# Nanobody changes against a RuvA C-terminal domain-containing protein

The target was a RuvA C-terminal domain-containing protein from Metamycoplasma.

Target sequence: MNRTNQNKKYLSLFKETMEQLGFKELQIKYALENIKINENIEQCVEDAIKLIALKNKFDKEYKEIN

Starting nanobody, numbered sequentially along the chain: QVQLQESGGGLVQAGGSLRLSCAASGSILSSNPVGWYRQAPGKQRELVAAILTPRDIQYANSVKGRFTISRDNAANTVYLQMNSLKPEDTAVYYCNVATITADFRIVDYWGQGTQVTVSS

Folding the sequences together gives this model.
């Protein structure tokens, strides 16, 4: 399997894992814009969950001031 | 231990400018969302500006076009450039770093605050 197919595999596994955890399409898109996905899927998912939690906090505060 | 230190506040006439700085030890400012909040007498603390990621920078509507948040990772410092200041901007300004623990709890770190007073 070449590197391009491995990268696509890692992306698919990341997305599937995030969906199984209950994250929404927009949340997963946000994570993908800010995290480079690699073979360490468990770490990528952990980083994504943390990023999404922090994003939700700031989005709530943004709504409160606008 | 995380310590945040604000500087750059003071007394300024309406229409003037100030630049606030927030310095920290270590890499906490470059690795986490950072923001500026303010609290006026008798009001709740409110978000002014935040850098969540290099691609996601947010501003309160009341400061858009007048204030600019920026981060200098080499200096481990976050700035708030405040232009066209109004008396309504009078408040104590706080630097914030938002972190998250391994068990996914958000922990905020705050500076001591710096007073900004805008006279008419």
């Amino acid at each position: 399997m070449n590197r391009t197919n491995q990268n696509k595999k890692y992306l698919s596994l990341f997305k599937e894992t995030m969906e199984q955890l209950g994250f929404k399409e927009l949340q997963i898109k946000y994570a993908l814009e800010n995290i480079k996905i690699n073979e360490n899927i468990e770490q990528c998912v952990e980083d994504a969950i943390k990023l999404i939690a922090l994003k939700n906090k700031f989005d709530k505060e943004y709504k409160e001031i606008n | 231990q995380v310590q945040l230190q604000e500087s750059g506040g003071g007394l300024v006439q309406a229409g003037g400018s100030l630049r606030l700085s927030c310095a920290a030890s270590g890499s906490i400012l470059s690795s986490n969302p950072v923001g500026w909040y303010r609290q006026a007498p008798g009001k709740q603390r409110e978000l002014v500006a935040a850098i969540l990621t290099p691609r996601d920078i947010q501003y309160a509507n009341s400061v858009k076009g007048r204030f600019t948040i920026s981060r200098d990772n080499a200096a481990n410092t976050v700035y708030l450039q405040m232009n066209s200041l109004k008396p309504e901007d009078t408040a104590v300004y706080y630097c914030n770093v938002a972190t998250i623990t391994a068990d996914f709890r958000i922990v905020d770190y705050w500076g001591q605050g710096t007073q900004v007073t805008v006279s008419s």

All structures and effects on binding were computed, not measured.

## Trial 1

F104->Y added a hydroxyl to a CDR3 ring that rested against target E46, I49 and K50. Predicted binding was about the same, so the starting design remained the current lead. Tyrosine kept I49 and K50 but lost E46, and its hydroxyl found no partner.

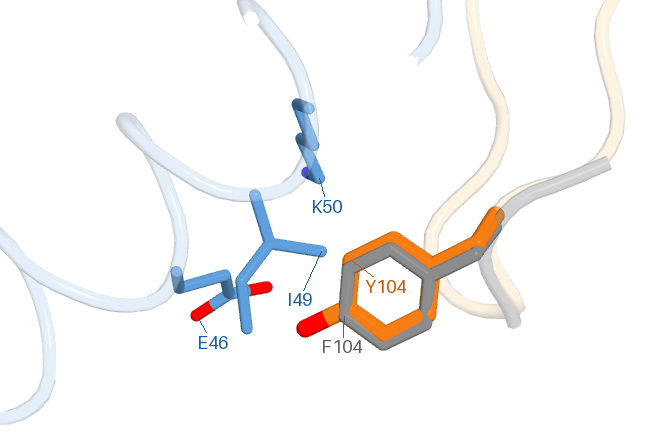
F104->Y beside target E46, I49 and K50, with the old side chain gray, the new one orange and target residues blue. Dashes in these pictures mark polar contacts in a single prediction; the text goes by what most predictions agree on, which may be fewer bonds.

## Trial 2

P33->I in CDR1 and L52->I in CDR2 altered two residues on target F58, the first also touching target L54 and the second K55. The modelled interaction got stronger, and both changes were kept. I52 held the same partners, while I33 retained only L54. Binder L47 moved from target I65 to Y62, binder Q58 reached target F58, and binder Y37 lost its hydrogen bond to target E61. Neither change could be credited separately.

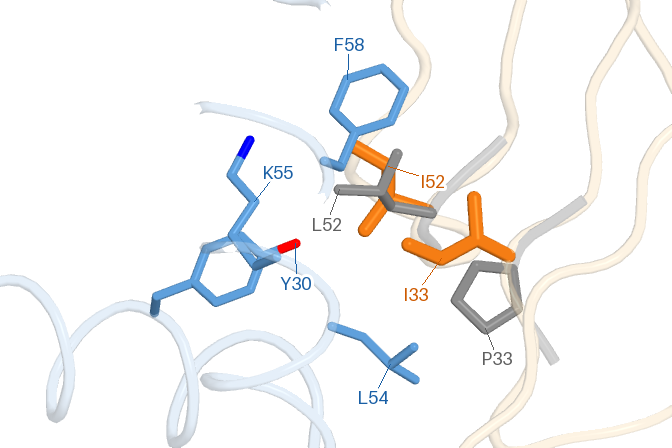
L52->I and P33->I with target L54, K55 and F58.

## Trial 3

A98->S added a hydroxyl to a CDR3 residue that grazed target L54. The design ranked level with the current lead and was set aside. Serine only brushed target L54 and K57, forming no hydrogen bond.

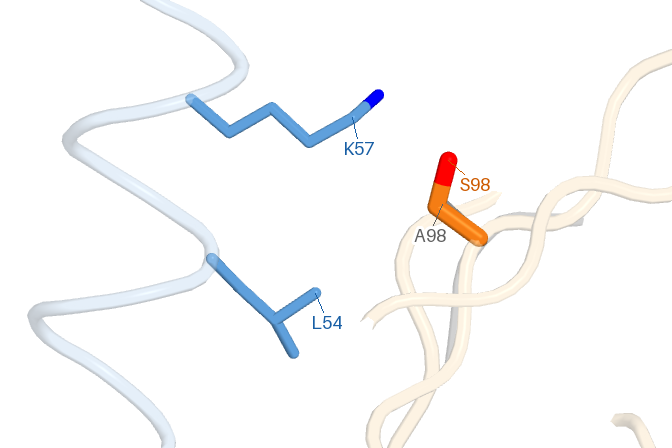
A98->S near target L54 and K57.

## Trial 4

A50->L enlarged a CDR2 residue lying against target F58, and D108->Y replaced CDR3's salt bridge to target K57. The pair ranked far worse. No reliable complex was predicted, so crowding at F58 and loss of the charge pair remained only possible explanations.

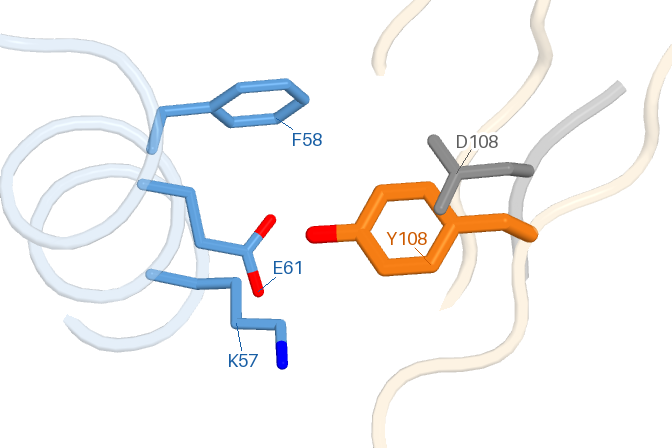
D108->Y with target K57, F58 and E61.

## Trial 5

S31->P changed a CDR1 residue that scarcely reached target L54. The design was predicted to bind more tightly and became the current lead. Proline settled against target K50, L51 and L54, while binder I33 gained target F58 and binder T53 gained L51. The ring probably suited this largely nonpolar helix face, and may also have stiffened the loop.

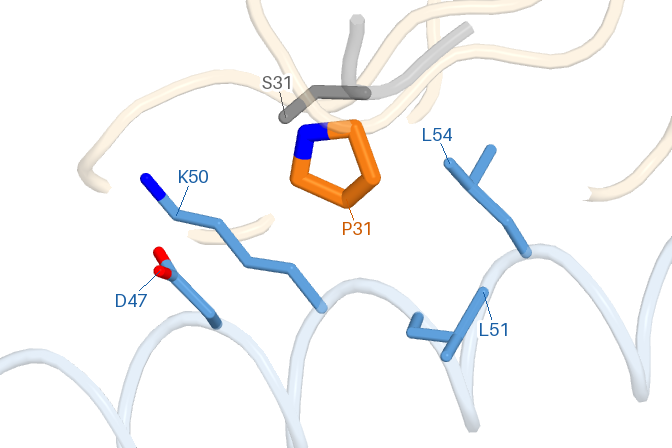
S31->P with target K50, L51 and L54.

## Trial 6

P31->G removed the ring from target K50, L51 and L54, and Y59->G removed a CDR2 side chain at the fringe of target Y62. The variant underperformed in silico. G31 only skimmed L54, and G59 stayed marginal. Lost packing or looser loops could have accounted for this.

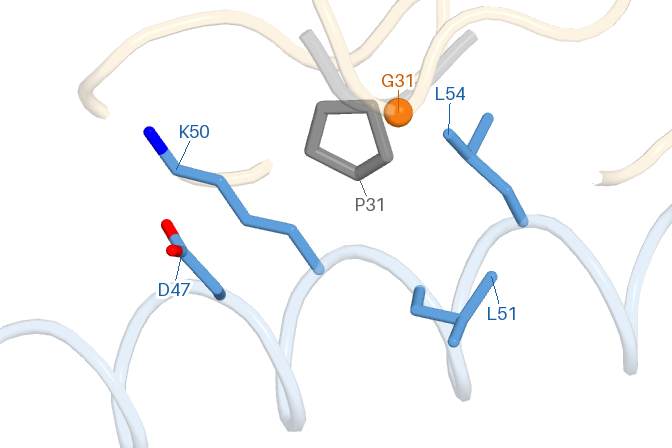
P31->G with target K50, L51 and L54.

## Trial 7

P31->E and T101->D placed acids at the proline's helix contact and at a CDR3 position lightly touching target K50. Together they were predicted to diminish binding. Neither acid held a steady contact despite the nearby lysine, and binder I52 lost target K55. New hydrogen bonds from binder Y37 and Q58 to target E61 and D59 apparently did not compensate.

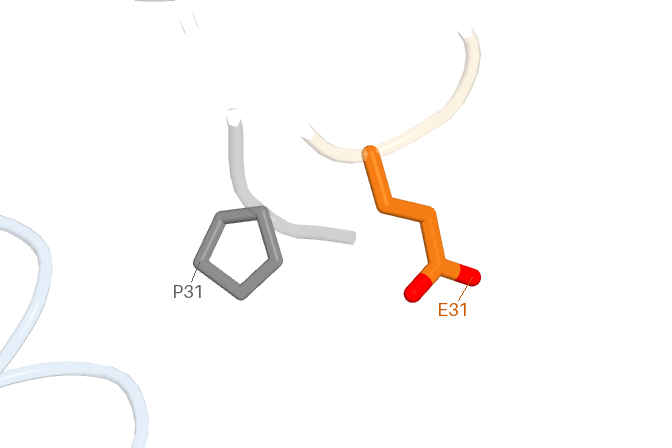
P31->E with the old binder laid onto the new pose and no target residue close enough to draw.

## Trial 8

P31->I put a branched side chain at the target K50, L51 and L54 patch, while Q58->Y altered a CDR2 residue against target F58. The modelled interaction weakened. I31 traded target L54 for D47, Y58 stayed on F58, and binder I52 lost target K55. Nonpolar character alone may not have replaced proline's shape, though the tyrosine could also have been responsible.

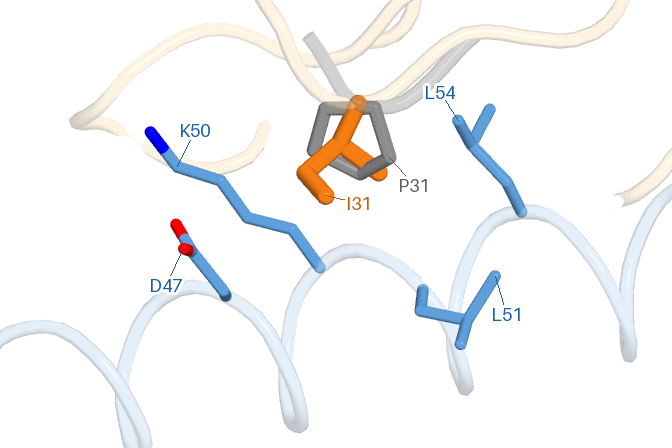
P31->I with target D47, K50, L51 and L54.

## Trial 9

Q58->V shortened that same binder residue on target F58. Predicted binding hardly moved, and the current lead stood. Valine preserved the contact, suggesting that the amide was dispensable.

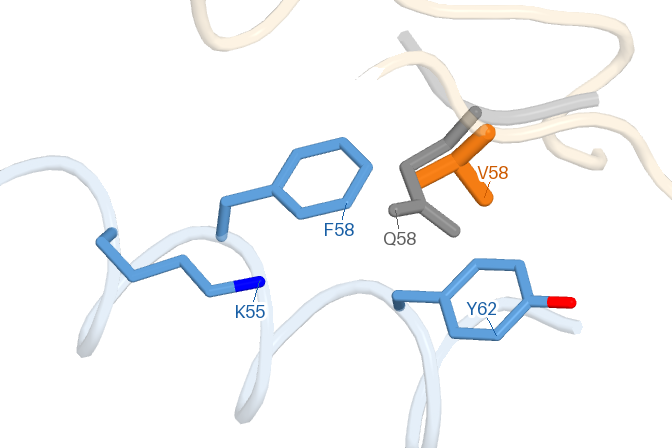
Q58->V with target K55, F58 and Y62.

## Trial 10

I106->L shifted the branch of a CDR3 side chain lying on target L54 and K57. The variant performed much like the current lead in silico and was not kept. Leucine covered the same residues, so exact branching seemed unimportant.

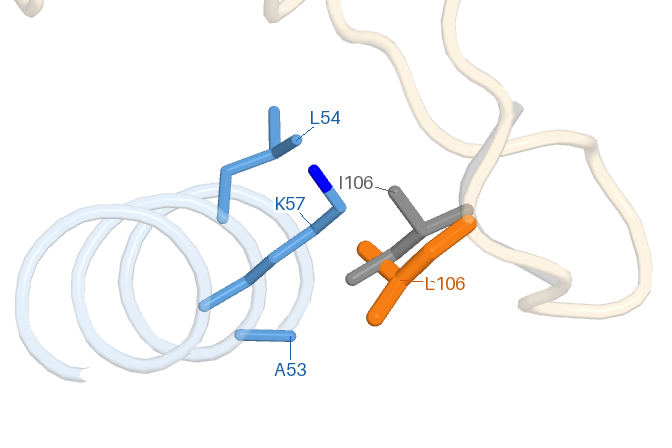
I106->L with target A53, L54 and K57.

## Trial 11

P31->K replaced the ring on target K50, L51 and L54, and came with I106->L at target L54 and K57. The design was predicted to bind more weakly. K31 touched only target D47, without a salt bridge. L106 added target A53, and binder R55 hydrogen-bonded to the backbone of target E33. Since I106->L had been neutral alone, the exchange of proline for lysine was the likely cause.

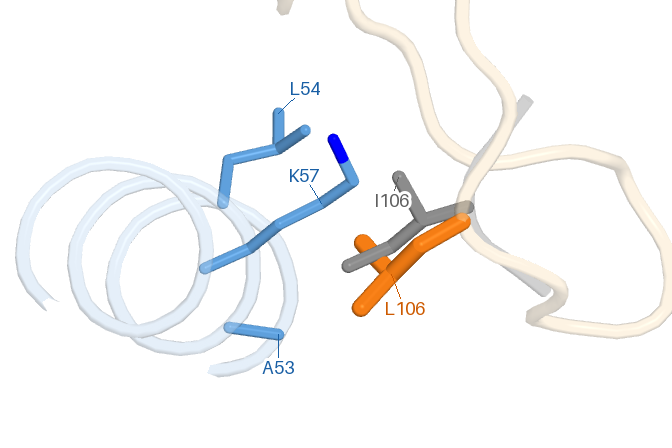
I106->L with target A53, L54 and K57.

## Trial 12

P31->W and I33->Y put large aromatics at two CDR1 positions that together covered target K50, L51, L54 and F58. The pair underperformed badly in silico. W31 merely brushed L51 and L54, while Y33 lay against L54, K57 and F58. Binder N96 and Y37 gained hydrogen bonds to target K57 and E61, but binder I106 lost L54. The added bulk may have disturbed the close fit.

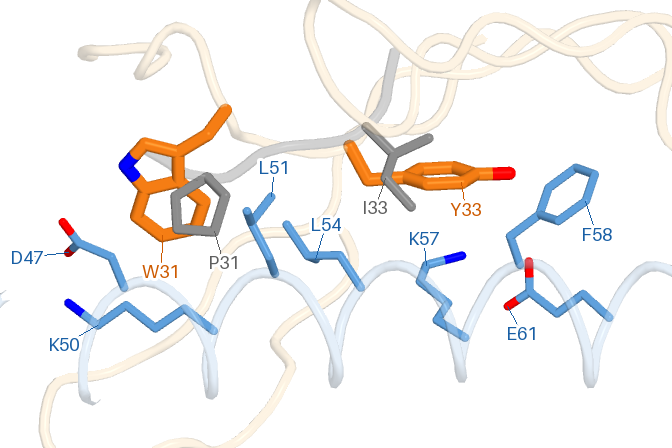
I33->Y and P31->W with target L51, L54, K57 and F58.

## Trial 13

D56->R reversed the charge of a CDR2 residue that hydrogen-bonded to and rested on target Y30, and formed a salt bridge with target K55. This single change ranked far worse. No dependable binding pose emerged. Arginine probably both broke the polar anchor and placed a bulky positive group beside K55.

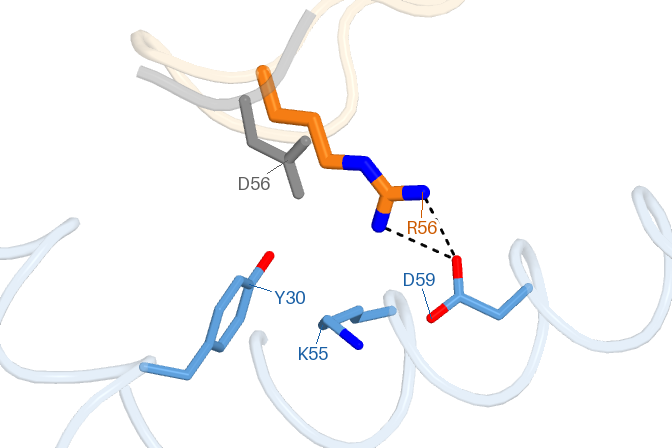
D56->R with target Y30, K55 and D59.

## Trial 14

A50->L, at target F58, was paired with T53->D, at a CDR2 residue that hydrogen-bonded to target N34 and touched L51. The modelled interaction became much weaker. L50 still met F58 and binder P54 reached N34, but D53 lost the hydrogen bond and most of the packing. A charge beside L51 may have been unfavorable. A50->L was also suspect, having appeared in two steep declines, though never alone.

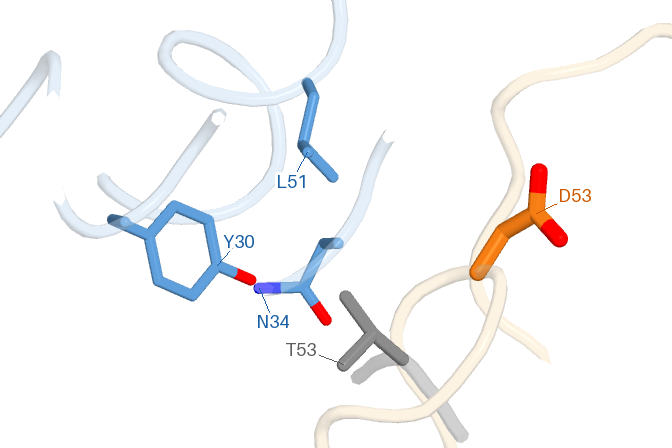
T53->D with target Y30, N34 and L51.

## Trial 15

I33->P restored the original residue against target L54 and F58, while A98->S revisited the CDR3 position grazing L54. The combination was predicted to boost binding and became the current lead. P33 kept both partners, and S98 now hydrogen-bonded to target K57 and lay against F58. Binder Y37 and N61 gained hydrogen bonds to target E61 and Y62, although binder P31 lost target K50 and L54, and binder L47 lost F58. Because A98->S had been neutral beside I33, proline may have helped on its own or by positioning the serine.

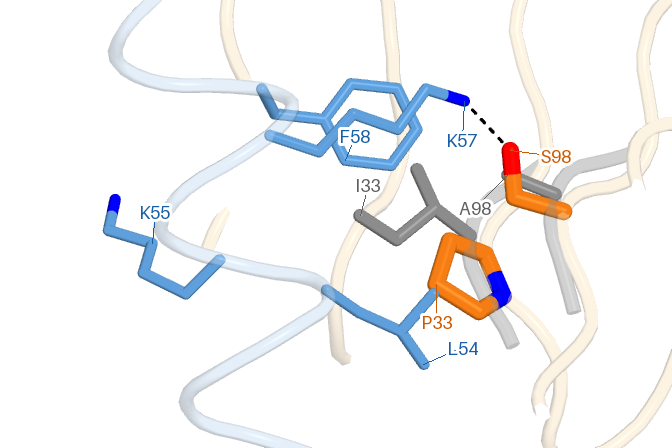
I33->P and A98->S with target L54, K57 and F58.

## Trial 16

T101->A trimmed a residue at the edge of target K50, and I106->E put an acid in place of the packing on target L54 and K57. The ranking was essentially unchanged, and neither was kept. A101 stayed peripheral, and E106 only grazed target A53 and K57. Binder L47 regained target F58, which may have offset the lost packing.

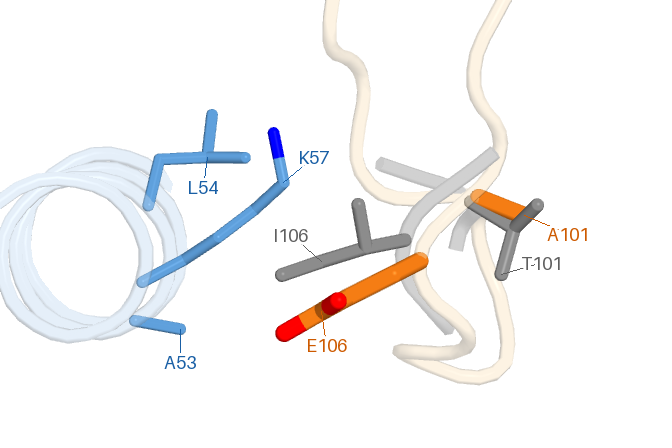
I106->E and T101->A with target A53, L54 and K57.

## Trial 17

P33->F enlarged the residue on target L54 and F58, while F104->V shrank the one across target E46, I49 and K50. Predicted binding fell sharply. F33 retained only F58, and V104 only I49. Both sites lost coverage, so either change could have been responsible.

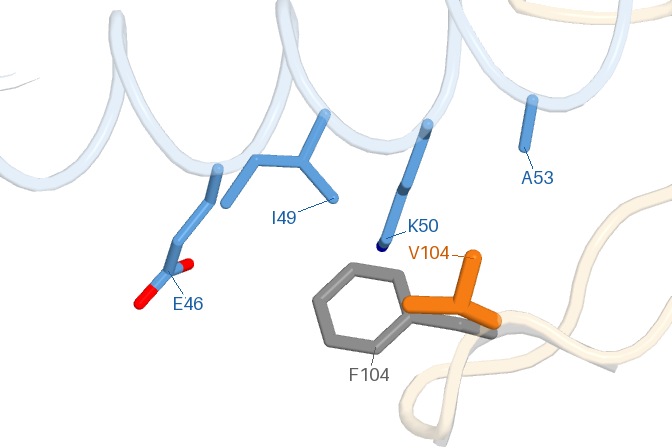
F104->V with target E46, I49 and K50.

## Trial 18

D108->E lengthened the acid paired with target K57. The modelled interaction held steady, leaving the current lead in place. Glutamate kept the salt bridge and lay against K57, to which binder Y37 also hydrogen-bonded. It came close to the negative target E61 as well, perhaps cancelling any gain.

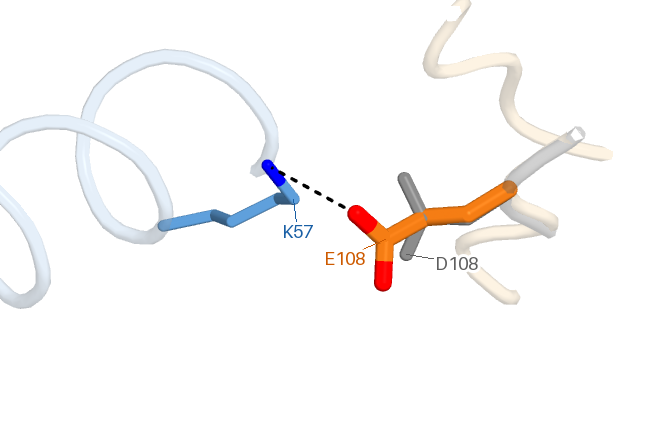
D108->E with target K57.

## Trial 19

D108->Q removed the charge from that salt bridge with target K57. The design ranked about even with the current lead and was not adopted. Glutamine rested against K57, binder Y37 hydrogen-bonded to that lysine, and binder L47 reached target F58. The salt bridge therefore appeared replaceable.

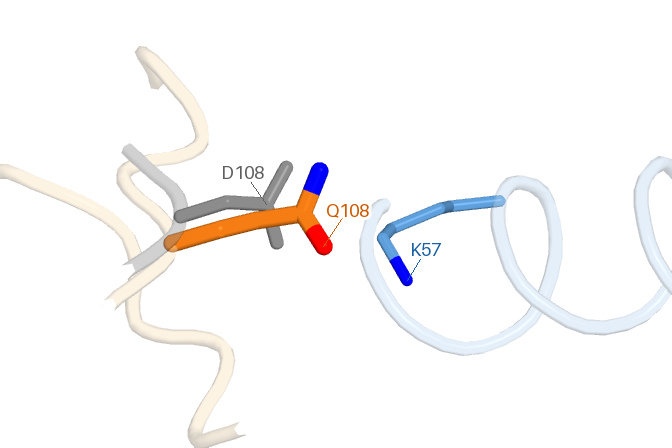
D108->Q with target K57.

## The final design and what the predictions favor

The best design came from trial 15. It carried S31->P, L52->I and A98->S, had a confidently predicted interface, and ranked far better than the start.

Final sequence: QVQLQESGGGLVQAGGSLRLSCAASGSILSPNPVGWYRQAPGKQRELVAAIITPRDIQYANSVKGRFTISRDNAANTVYLQMNSLKPEDTAVYYCNVSTITADFRIVDYWGQGTQVTVSS

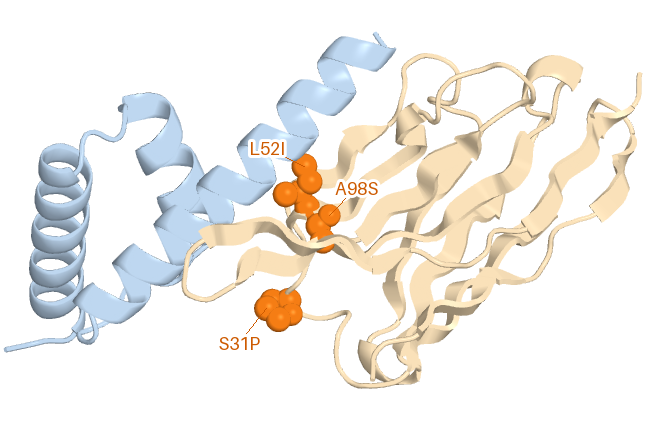
The final complex, with the target pale blue, the binder pale orange and side chains that differ from the start as orange spheres.

The predictions favored compact side chains around target L54 and F58, supplied by binder P33, A50, I52 and S98, with I100 also on L54. Proline at binder position 31 was the only change to help alone. Every design replacing it ranked worse, though each carried a second change. Its benefit may have lain partly in loop shape, since it lost some contacts in the best design.

Among polar contacts, the clearest preference was for binder D56 at target Y30 and K55. The best design also paired binder T53 with target N34, and S98 with K57. Its framework residues Y37, L47, A60, N61 and K64 met target E61, Y62, I65 and N66, but were never varied. Either F or Y served at binder position 104, over target I49 and K50. Positions 58, 106 and 108 tolerated some substitution without gain.

The predictions argued most directly against arginine at binder position 56. On the less certain evidence of paired changes, they also disfavored large aromatics at 31 and 33, leucine at 50, an acid at 53 and a small side chain at 104.